# Side-chain replacements in an antibody Fv modelled against a bacterial transcriptional regulator

The target was a bacterial transcriptional regulator, possibly a single domain of it: EDQHELALARAPQRASVPLEMIRAQKTSAAAFTLACSVSGLEDKEIYLALGIDAGYFSNIKKGKATLQADLLAQFCEVVGNTIYPEWTAFQVG

The starting Fv, with heavy (HC) and light (LC) chains each numbered sequentially, was: VH: QVQLQETGGGLVQPGASMKLSCKASGFDIKSYTIYWVRQRPGQGLEWVAWISRLGGRTDYNDKVKGRATITRDTSSNTAYLQMSSLTSEDTAVYYCARKDNGIFYWGQGTTVTVSS VL: DIVLTQTPLTLPVSPGQRATISCRASQSVKSKLLNKLQWYQQKPGQPPKLLVYWGSYLESGVPARFSGSGSGTDFTLTIHPVEPEDFATYFCQQNRRYSLTFGGGTKLEIK

In silico complex, binder last:
């Protein structure tokens, strides 16, 4: 599969999450959890597709770990949205 | 523009098979989970089958399991529902739907009538 | 499967009045931060039209007289004021599970 097809197919739909909902998240763990919830995937589907173990995934949701930066693009591809990087970008602006 | 168009409905005899098509326009069908959902006359909606955007996994409603197959063809950007051993219980409008971040976008539907 | 029970089955109202439709789930449809429950409008011969997603979020282009509320297992769609074009069937739908289920529908009828 060529990467342009994957990128186009994974482009966020504008109606999926209001921007204000993203910005209202208080922590990176909450933003991560929101991205997972919006995807409509079960947790197992996400962490298996990412190639990470369930404990690490759980710790990210609990705020005890953070998603490694090198996994960011793959995470957005798996969940089909860019909520998490959008939230992080809002924090530094 | 995003569009789904179902075709392949019509009158069929009991015991026959059918193959419905769902042509996608404006997006790549492989990139979204696709559902077939049906509505019997005067009744509510009922999911029939889905094919996942992650790895092409499939599943079927118990009422059609064993006699239904959902597939997709990226070269024609089309999803298909095949069903065999049709009965009057299968008479319905069949919709395909695209799941986008948990939100569903529907086609116009195609009507299948199973009568003797 | 998560069973969705709608009440009432038929709701006669006059234009200008408030219509209230209930959807109760046999188990919670909340997943993490989101209630995985939608409301649709359907007119004869047409596909379902999305009105509300995730329990209370209004789809773009849907008039503000539609609103959704509730959480977990109990959800409500409110139409106020009812307009002539609103007479249709309304149903809830959950996607907390891949095995989607739908409410049986509520037919909004002119009184």
């Amino acid at each position: 599969e060529d990467q342009h097809e994957l990128a186009l197919a994974r482009a966020p739909q504008r109606a999926s999450v209001p921007l204000e909902m993203i910005r209202a998240q208080k922590t990176s763990a909450a933003a991560f959890t929101l991205a997972c919830s919006v995807s409509g995937l079960e947790d197992k589907e996400i962490y298996l597709a990412l190639g990470i173990d369930a404990g690490y995934f759980s710790n990210i949701k609990k705020g005890k770990a953070t998603l490694q930066a090198d996994l960011l693009a793959q995470f957005c591809e798996v969940v089909g949205n860019t909520i998490y990087p959008e939230w992080t970008a809002f924090q530094v602006g | 523009q995003v569009q789904l168009q179902e075709t392949g409905g019509g009158l069929v005899q009991p015991g026959a098979s059918m193959k419905l098509s769902c042509k996608a326009s404006g997006f790549d069908i492989k990139s979204y989970t696709i559902y077939w959902v049906r509505q019997r006359p005067g009744q509510g909606l009922e999911w029939v089958a889905w094919i996942s955007r992650l790895g092409g996994r499939t599943d079927y409603n118990d009422k059609v399991k064993g006699r239904a197959t959902i597939t997709r063809d990226t070269s024609s950007n089309t999803a298909y529902l095949q069903m065999s051993s049709l009965t009057s219980e299968d008479t319905a409008v069949y919709y395909c739907a695209r799941k986008d971040n948990g939100i569903f976008y529907w086609g116009q539907g195609t009507t299948v009538t199973v009568s003797s | 499967d998560i069973v969705l029970t709608q009440t009432p089955l038929t709701l006669p109202v006059s234009p200008g009045q408030r219509a209230t439709i209930s959807c109760r789930a046999s188990q919670s449809v909340k997943s993490k931060l989101l209630n995985k429950l939608q409301w649709y409008q359907q007119k004869p011969g047409q596909p379902p039209k999305l009105l509300v997603y995730w329990g209370s979020y209004l789809e773009s282009g849907v008039p503000a007289r539609f609103s959704g509320s509730g959480s977990g297992t109990d959800f409500t769609l409110t139409i106020h004021p009812v307009e002539p074009e609103d007479f249709a069937t309304y149903f809830c739908q959950q996607n907390r599970r891949y095995s989607l289920t739908f409410g049986g529908g509520t037919k909004l009828e002119i009184k």

All structures and binding changes described here were predicted by computation, not observed in experiments.

## 1. HC Lys30→Leu

By the model's reckoning, the HC Lys30→Leu variant was a weaker binder than the starting Fv, which remained the working design. Lys30, in CDR-H1, had made no persistent contact with the target, and the variant could not be placed reliably, so the contacts did not explain the decline.

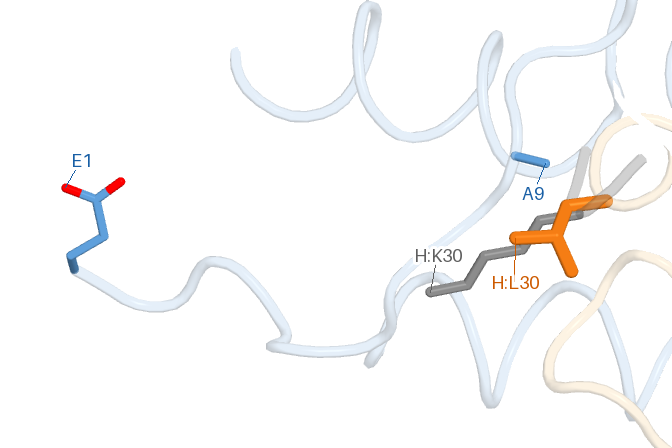
HC Lys30→Leu with target Glu1 and Ala9, showing the old side chain in gray, the new one in orange and target residues in blue. Only one of the repeated predictions is pictured each time, with dashes for its possible hydrogen bonds; the description keeps to bonds found in a majority of the models.

## 2. HC Lys99→Gln

The HC Lys99→Gln mutant was expected to bind more avidly, and it became the working design. In CDR-H3, lysine had hydrogen-bonded to the backbone of target Gly40, whereas glutamine only grazed Ser39 and Gly40. A shorter, neutral side chain may have been cheaper to shield from water there than a charge.

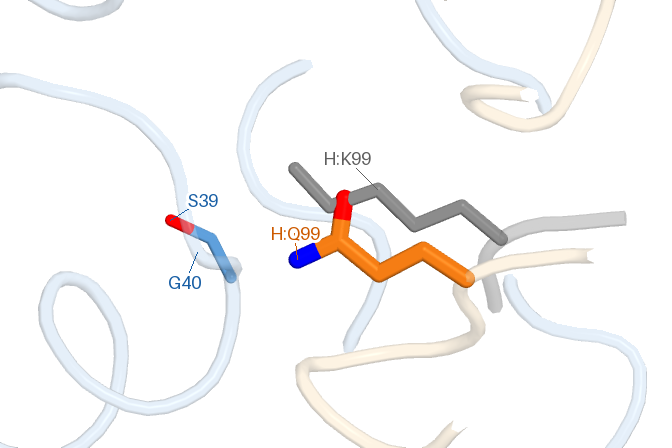
HC Lys99→Gln with target Ser39 and Gly40.

## 3. HC Arg53→Lys/Leu54→Glu/Asn101→Ala and LC Lys36→Thr

When HC Arg53→Lys/Leu54→Glu/Asn101→Ala and LC Lys36→Thr were introduced together, predicted binding declined sharply, and the set was discarded. HC Arg53 had hydrogen-bonded to the target backbone at Val78 and Val79, and LC Lys36 to that at Ser37. HC Leu54 had rested against target Leu41 and Glu45, while HC Asn101 had touched Val38 and hydrogen-bonded to Asn81 and the Gly80 backbone.

No reliable complex emerged. Lost hydrogen bonds or a new carboxylate near target Glu45 could have contributed, but no replacement could be singled out.

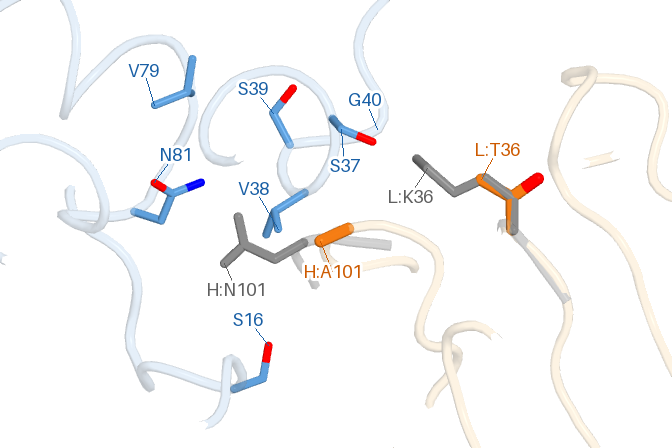
HC Asn101→Ala and LC Lys36→Thr, overlaid on the earlier design's pose, with target residues including Ser37, Val38 and Asn81.

## 4. LC Tyr57→Pro

Applied to the working design, LC Tyr57→Pro was roughly binding-neutral in the model and was not kept. The CDR-L2 tyrosine had covered target Pro18 and Met21. Proline merely brushed Met21, and LC Leu34 also lost touch with that methionine, suggesting that this hydrophobic packing contributed little.

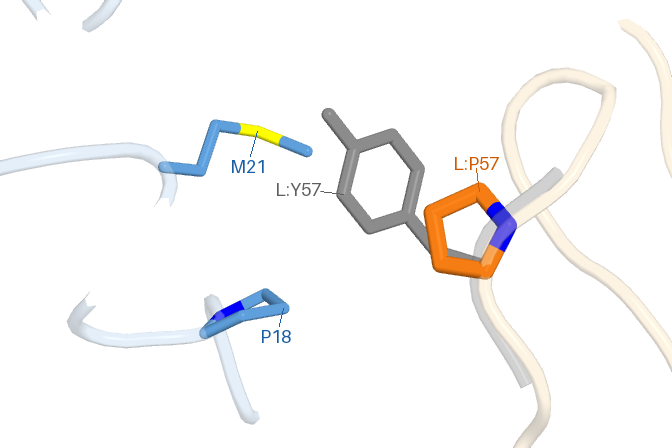
LC Tyr57→Pro with target Pro18 and Met21.

## 5. HC Gly55→Tyr

The model rated the HC Gly55→Tyr variant about as good a binder as the working design, which stood unchanged. This CDR-H2 glycine had scarcely reached target Glu5, while tyrosine lay against Ala49 in a target helix. There was evidently room for a ring, though it brought no clear benefit.

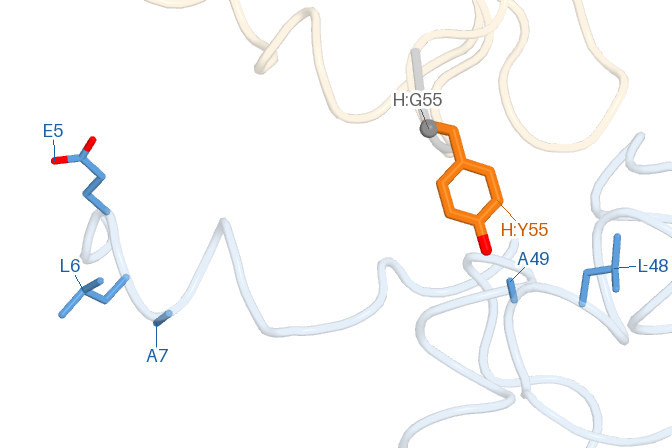
HC Gly55→Tyr with target residues including Glu5 and Ala49.

## 6. HC Gly55→Glu

The HC Gly55→Glu mutant was predicted to bind far less avidly and was dropped. Its binding mode was uncertain. Since the larger tyrosine had been tolerated, charge was a likelier cause than bulk: a carboxylate might be repelled by target Glu5, which the glycine had lightly touched.

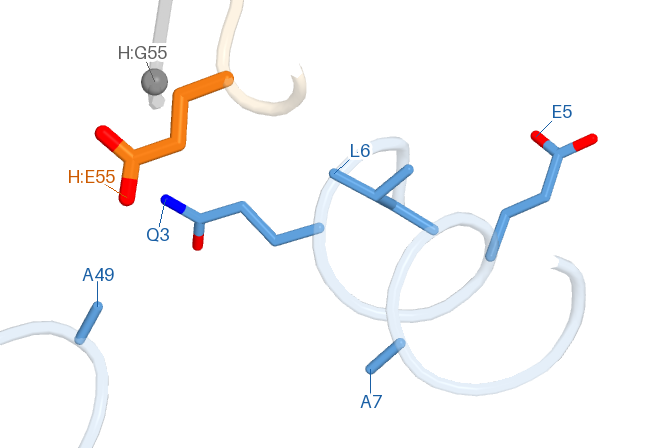
HC Gly55→Glu with target residues including Glu5 and Ala49.

## 7. LC Trp54→Leu

With LC Trp54→Leu in the working design, computed binding fell steeply, so tryptophan stayed. Its indole, in CDR-L2, had spanned target Val17, Met21 and Val38. The leucine variant gave no dependable structure, perhaps because a smaller, branched side chain could not cover this hydrophobic patch as the broad ring had.

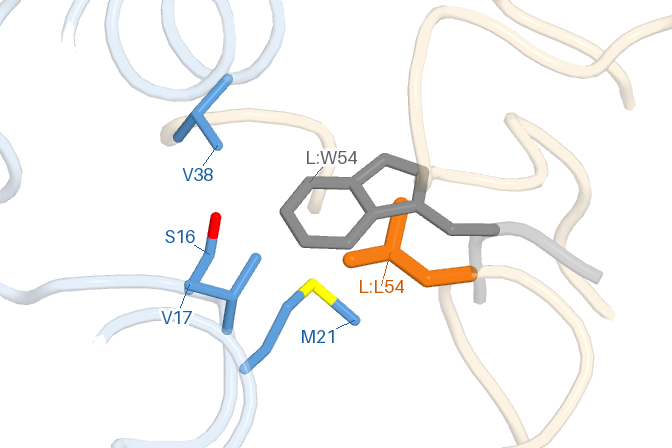
LC Trp54→Leu with target Ser16, Val17, Met21 and Val38.

## 8. LC Leu34→Gly

LC Leu34→Gly strongly disfavored predicted binding and was rejected. The CDR-L1 leucine had nestled among target Met21, Leu34, Ser37 and Val38, all in helices. The variant could not be positioned with confidence. Removing the side chain probably left a hydrophobic cavity and may also have loosened the loop.

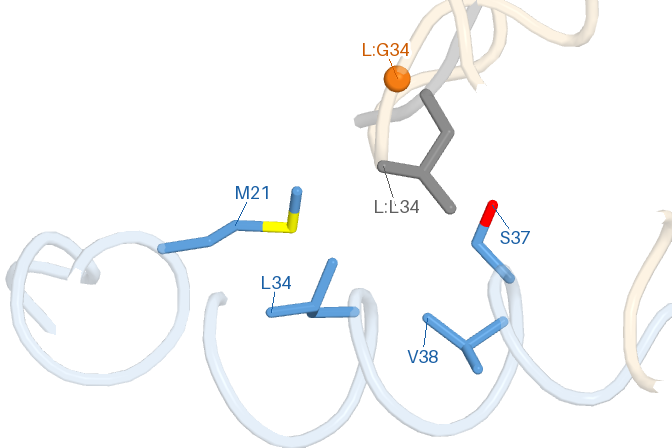
LC Leu34→Gly, overlaid on the earlier design's pose, with target Met21, Leu34, Ser37 and Val38.

## 9. HC Gly55→Phe and LC Lys32→Glu

By the model's estimate, the variant combining HC Gly55→Phe and LC Lys32→Glu was a much stronger binder, and it became the working design. Phenylalanine exchanged glycine's slight contact with target Glu5 for packing against Ala49. In CDR-L1, lysine had leaned on target Thr33 and Ser37 and formed a salt bridge with Asp43, while lying near the like-charged Lys61. Glutamate kept the Thr33 contact and reversed the electrostatics, pairing with Lys61 but sitting close to Asp43.

The neutral result for tyrosine at HC 55 hinted that the charge reversal mattered, but neither replacement was tested alone.

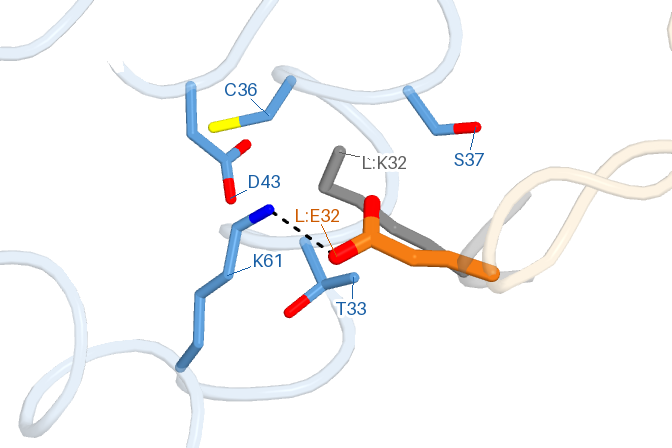
LC Lys32→Glu with target Thr33, Cys36, Ser37, Asp43 and Lys61.

## 10. HC Asn101→Phe and LC Tyr98→Val

The mutant carrying HC Asn101→Phe and LC Tyr98→Val was expected to bind much less avidly and was set aside. Phenylalanine still met target Val38 but lacked asparagine's hydrogen bonds to Gly80 and Asn81. In CDR-L3, valine still reached target Glu42 but lost tyrosine's packing and hydrogen bond with Glu45.

LC Ser31 also lost its backbone hydrogen bond to target Ser37, although HC Ser52 gained a bond to Glu45. Both new side chains were nonpolar, which plausibly suited these polar surroundings poorly, but their effects could not be separated.

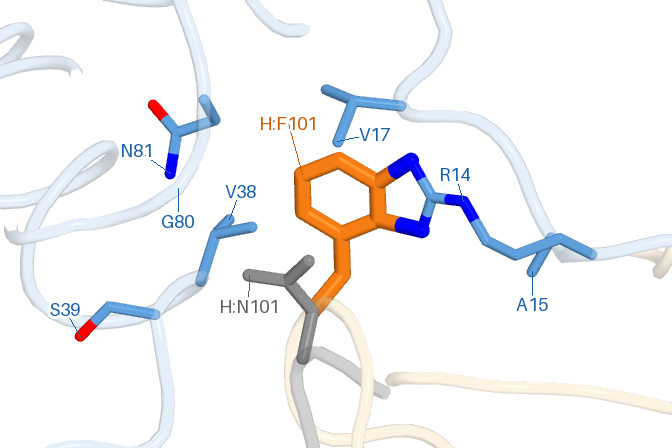
HC Asn101→Phe with target residues including Val38, Gly80 and Asn81.

## 11. LC Lys36→Phe

When LC Lys36→Phe was introduced, modelled binding declined, and lysine was retained. The CDR-L1 lysine had donated a hydrogen bond to the backbone of target Ser37, a residue that phenylalanine only skimmed. The bond from LC Ser31 to Ser37 disappeared too. New packing elsewhere, including HC Phe55 against target Glu45, apparently did not compensate for these polar losses.

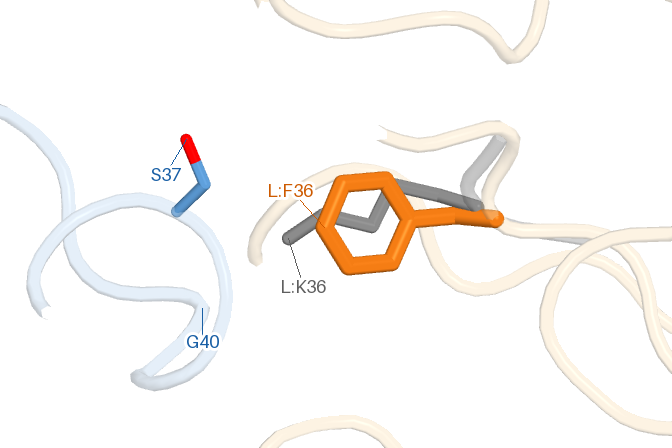
LC Lys36→Phe with target Ser37 and Gly40.

## 12. LC Leu33→Phe

Applied to the working design, LC Leu33→Phe was computed to be about neutral and was not adopted. The CDR-L1 leucine had lain against target Thr33 and Leu34, and the ring extended this contact to Gln25 and Ala30. The site seemed to accommodate extra bulk without rewarding it.

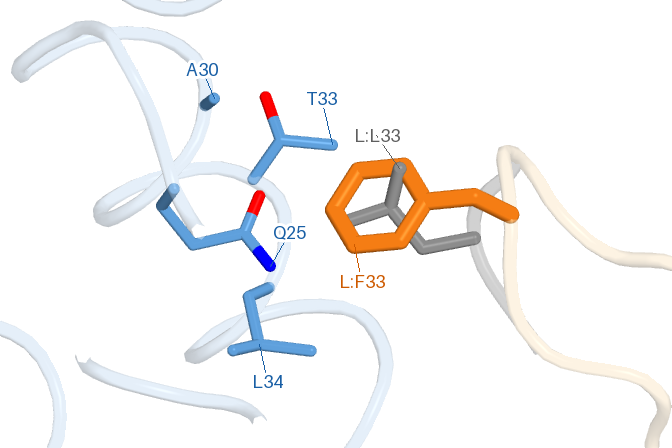
LC Leu33→Phe with target Gln25, Ala30, Thr33 and Leu34.

## 13. HC Tyr32→Phe

The HC Tyr32→Phe variant was, in the model, about as good a binder as the working design, which was left as it was. In CDR-H1, tyrosine had made glancing contact with target Pro12, whereas phenylalanine settled against Gln13 in the same loop. The hydroxyl appeared dispensable.

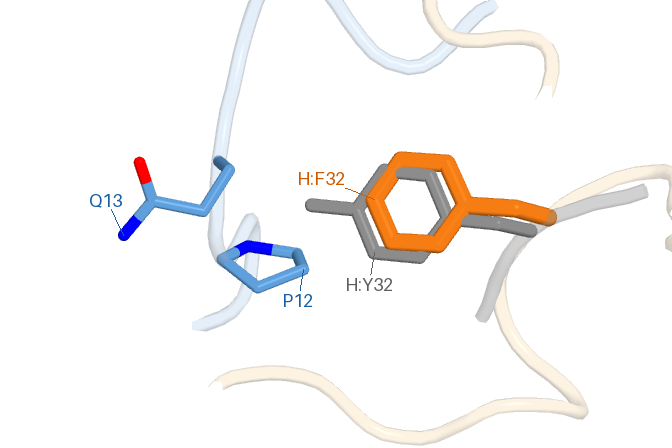
HC Tyr32→Phe with target Pro12 and Gln13.

## 14. HC Lys30→Ser/Asp100→Glu and LC Ser31→Asp/Leu33→Val

The mutant bearing HC Lys30→Ser/Asp100→Glu and LC Ser31→Asp/Leu33→Val was predicted to bind more avidly, and it became the working design. HC 30 still had no lasting target contact. In CDR-H3, Asp100 had packed against target Arg14, while glutamate only grazed Arg14 and Ala15. LC Asp31 hydrogen-bonded to target Ser37, as serine had done through its backbone, and LC Val33 kept contact with target Leu34 but not Thr33.

HC Asn101 lost its hydrogen bonds to target Gly80 and Asn81, so these were apparently not essential. A carboxylate is a good acceptor for a serine hydroxyl, but the contacts did not clearly explain the gain, and no single replacement could be credited.

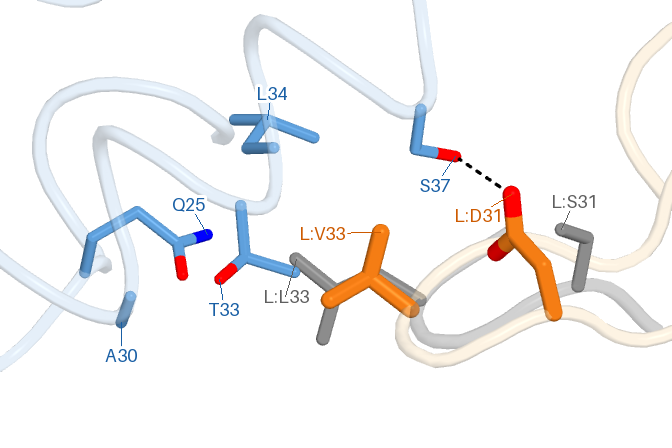
LC Ser31→Asp/Leu33→Val with target Gln25, Ala30, Thr33, Leu34 and Ser37.

## 15. LC Gly55→Ala

On introduction of LC Gly55→Ala, predicted binding held roughly steady, and glycine was kept. Neither residue made sustained contact with the target from this CDR-L2 position, so the added methyl group presumably had little to act on.

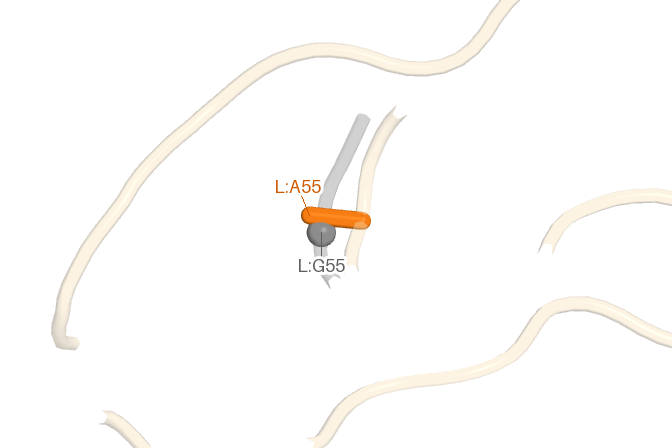
LC Gly55→Ala, with no target residue near enough to be drawn.

## 16. HC Leu54→Val and LC Leu34→Ile

Together, HC Leu54→Val and LC Leu34→Ile were close to binding-neutral in the model and were not carried forward. Valine preserved the CDR-H2 packing against target Leu41 and Glu45. Isoleucine gave up target Met21 but held Leu34, Ser37 and Val38, while LC Trp54 gained contact with Val17. Both sites seemed to accept a similar aliphatic side chain.

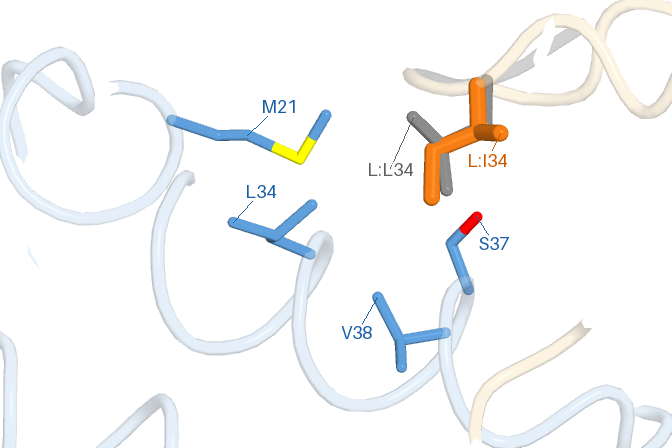
LC Leu34→Ile with target Met21, Leu34, Ser37 and Val38.

## 17. HC Tyr32→Lys/Asn101→Pro/Gly102→Phe and LC Asp31→Lys

By the model's reckoning, the variant with HC Tyr32→Lys/Asn101→Pro/Gly102→Phe and LC Asp31→Lys was a weaker binder, and it was not retained. HC Lys32 lost tyrosine's faint contact with target Pro12, and HC Pro101 kept Val38 but not Ala15. HC Gly102 had formed a backbone-to-backbone hydrogen bond with target Val38, whereas phenylalanine only brushed Ser16. LC Lys31 traded the bond to target Ser37 for one to the Leu41 backbone and a salt bridge with Asp43.

The binding mode shifted: LC Arg96 gained a salt bridge with target Glu42, while LC Tyr53 lost its bond to the Ser16 backbone. A disturbed CDR-H3 backbone may have outweighed the new ion pairs, though the cause was not isolated.

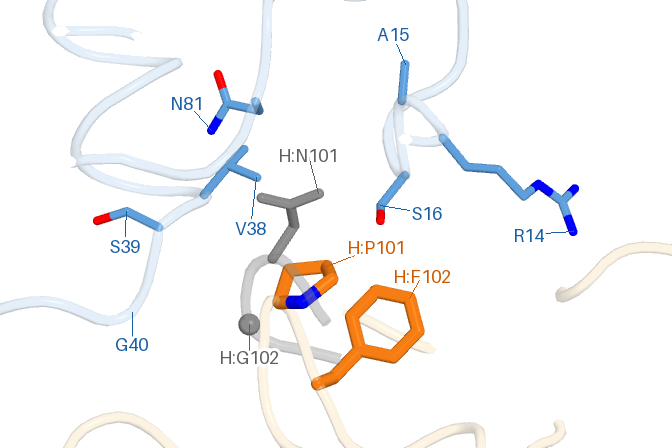
HC Asn101→Pro/Gly102→Phe with target residues including Ala15, Ser16 and Val38.

## The final design and the target's preferences

Design 14 was the best overall, with a confidently modelled interface and far stronger predicted binding than the starting Fv. It carried HC Lys30→Ser/Gly55→Phe/Lys99→Gln/Asp100→Glu and LC Ser31→Asp/Lys32→Glu/Leu33→Val.

Its sequence was: VH: QVQLQETGGGLVQPGASMKLSCKASGFDISSYTIYWVRQRPGQGLEWVAWISRLFGRTDYNDKVKGRATITRDTSSNTAYLQMSSLTSEDTAVYYCARQENGIFYWGQGTTVTVSS VL: DIVLTQTPLTLPVSPGQRATISCRASQSVKDEVLNKLQWYQQKPGQPPKLLVYWGSYLESGVPARFSGSGSGTDFTLTIHPVEPEDFATYFCQQNRRYSLTFGGGTKLEIK

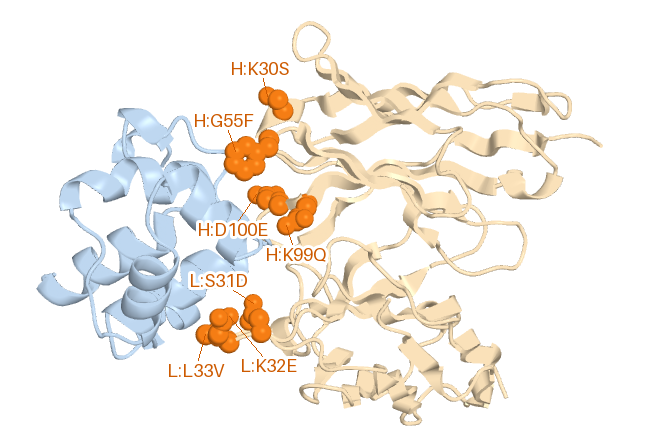
The whole final complex, with the target in pale blue, the binder in pale orange and side chains that differ from the start as orange spheres.

The predictions favored hydrophobic cover of target Met21, Leu34 and Val38, supplied by tryptophan at LC 54 and leucine or isoleucine at LC 34. Around target Ser37 to Gly40, they favored hydrogen-bonding residues: lysine at LC 36 and glutamine at HC 99, which in the final model bonded to the Ser39 backbone. LC Asp31 at target Ser37, LC Glu32 opposite Lys61 and HC Phe55 against Ala49 also belonged to favored designs, though only in combinations.

The final interface further rested on HC Arg53 at the backbone of target Glu77 and Val78, HC Asn101 and Gly102 at Val38, and an aliphatic HC 54 at Leu41. Target Glu45 was engaged by HC Arg57 and LC Tyr98. None of these positions was tested alone. LC 33, LC 55, LC 57 and HC 32 tolerated their single replacements.

The predictions argued against shrinking LC Trp54 or Leu34, placing glutamate at HC 55 or leucine at HC 30, and exchanging the hydrogen-bond donor at LC 36 for a nonpolar ring.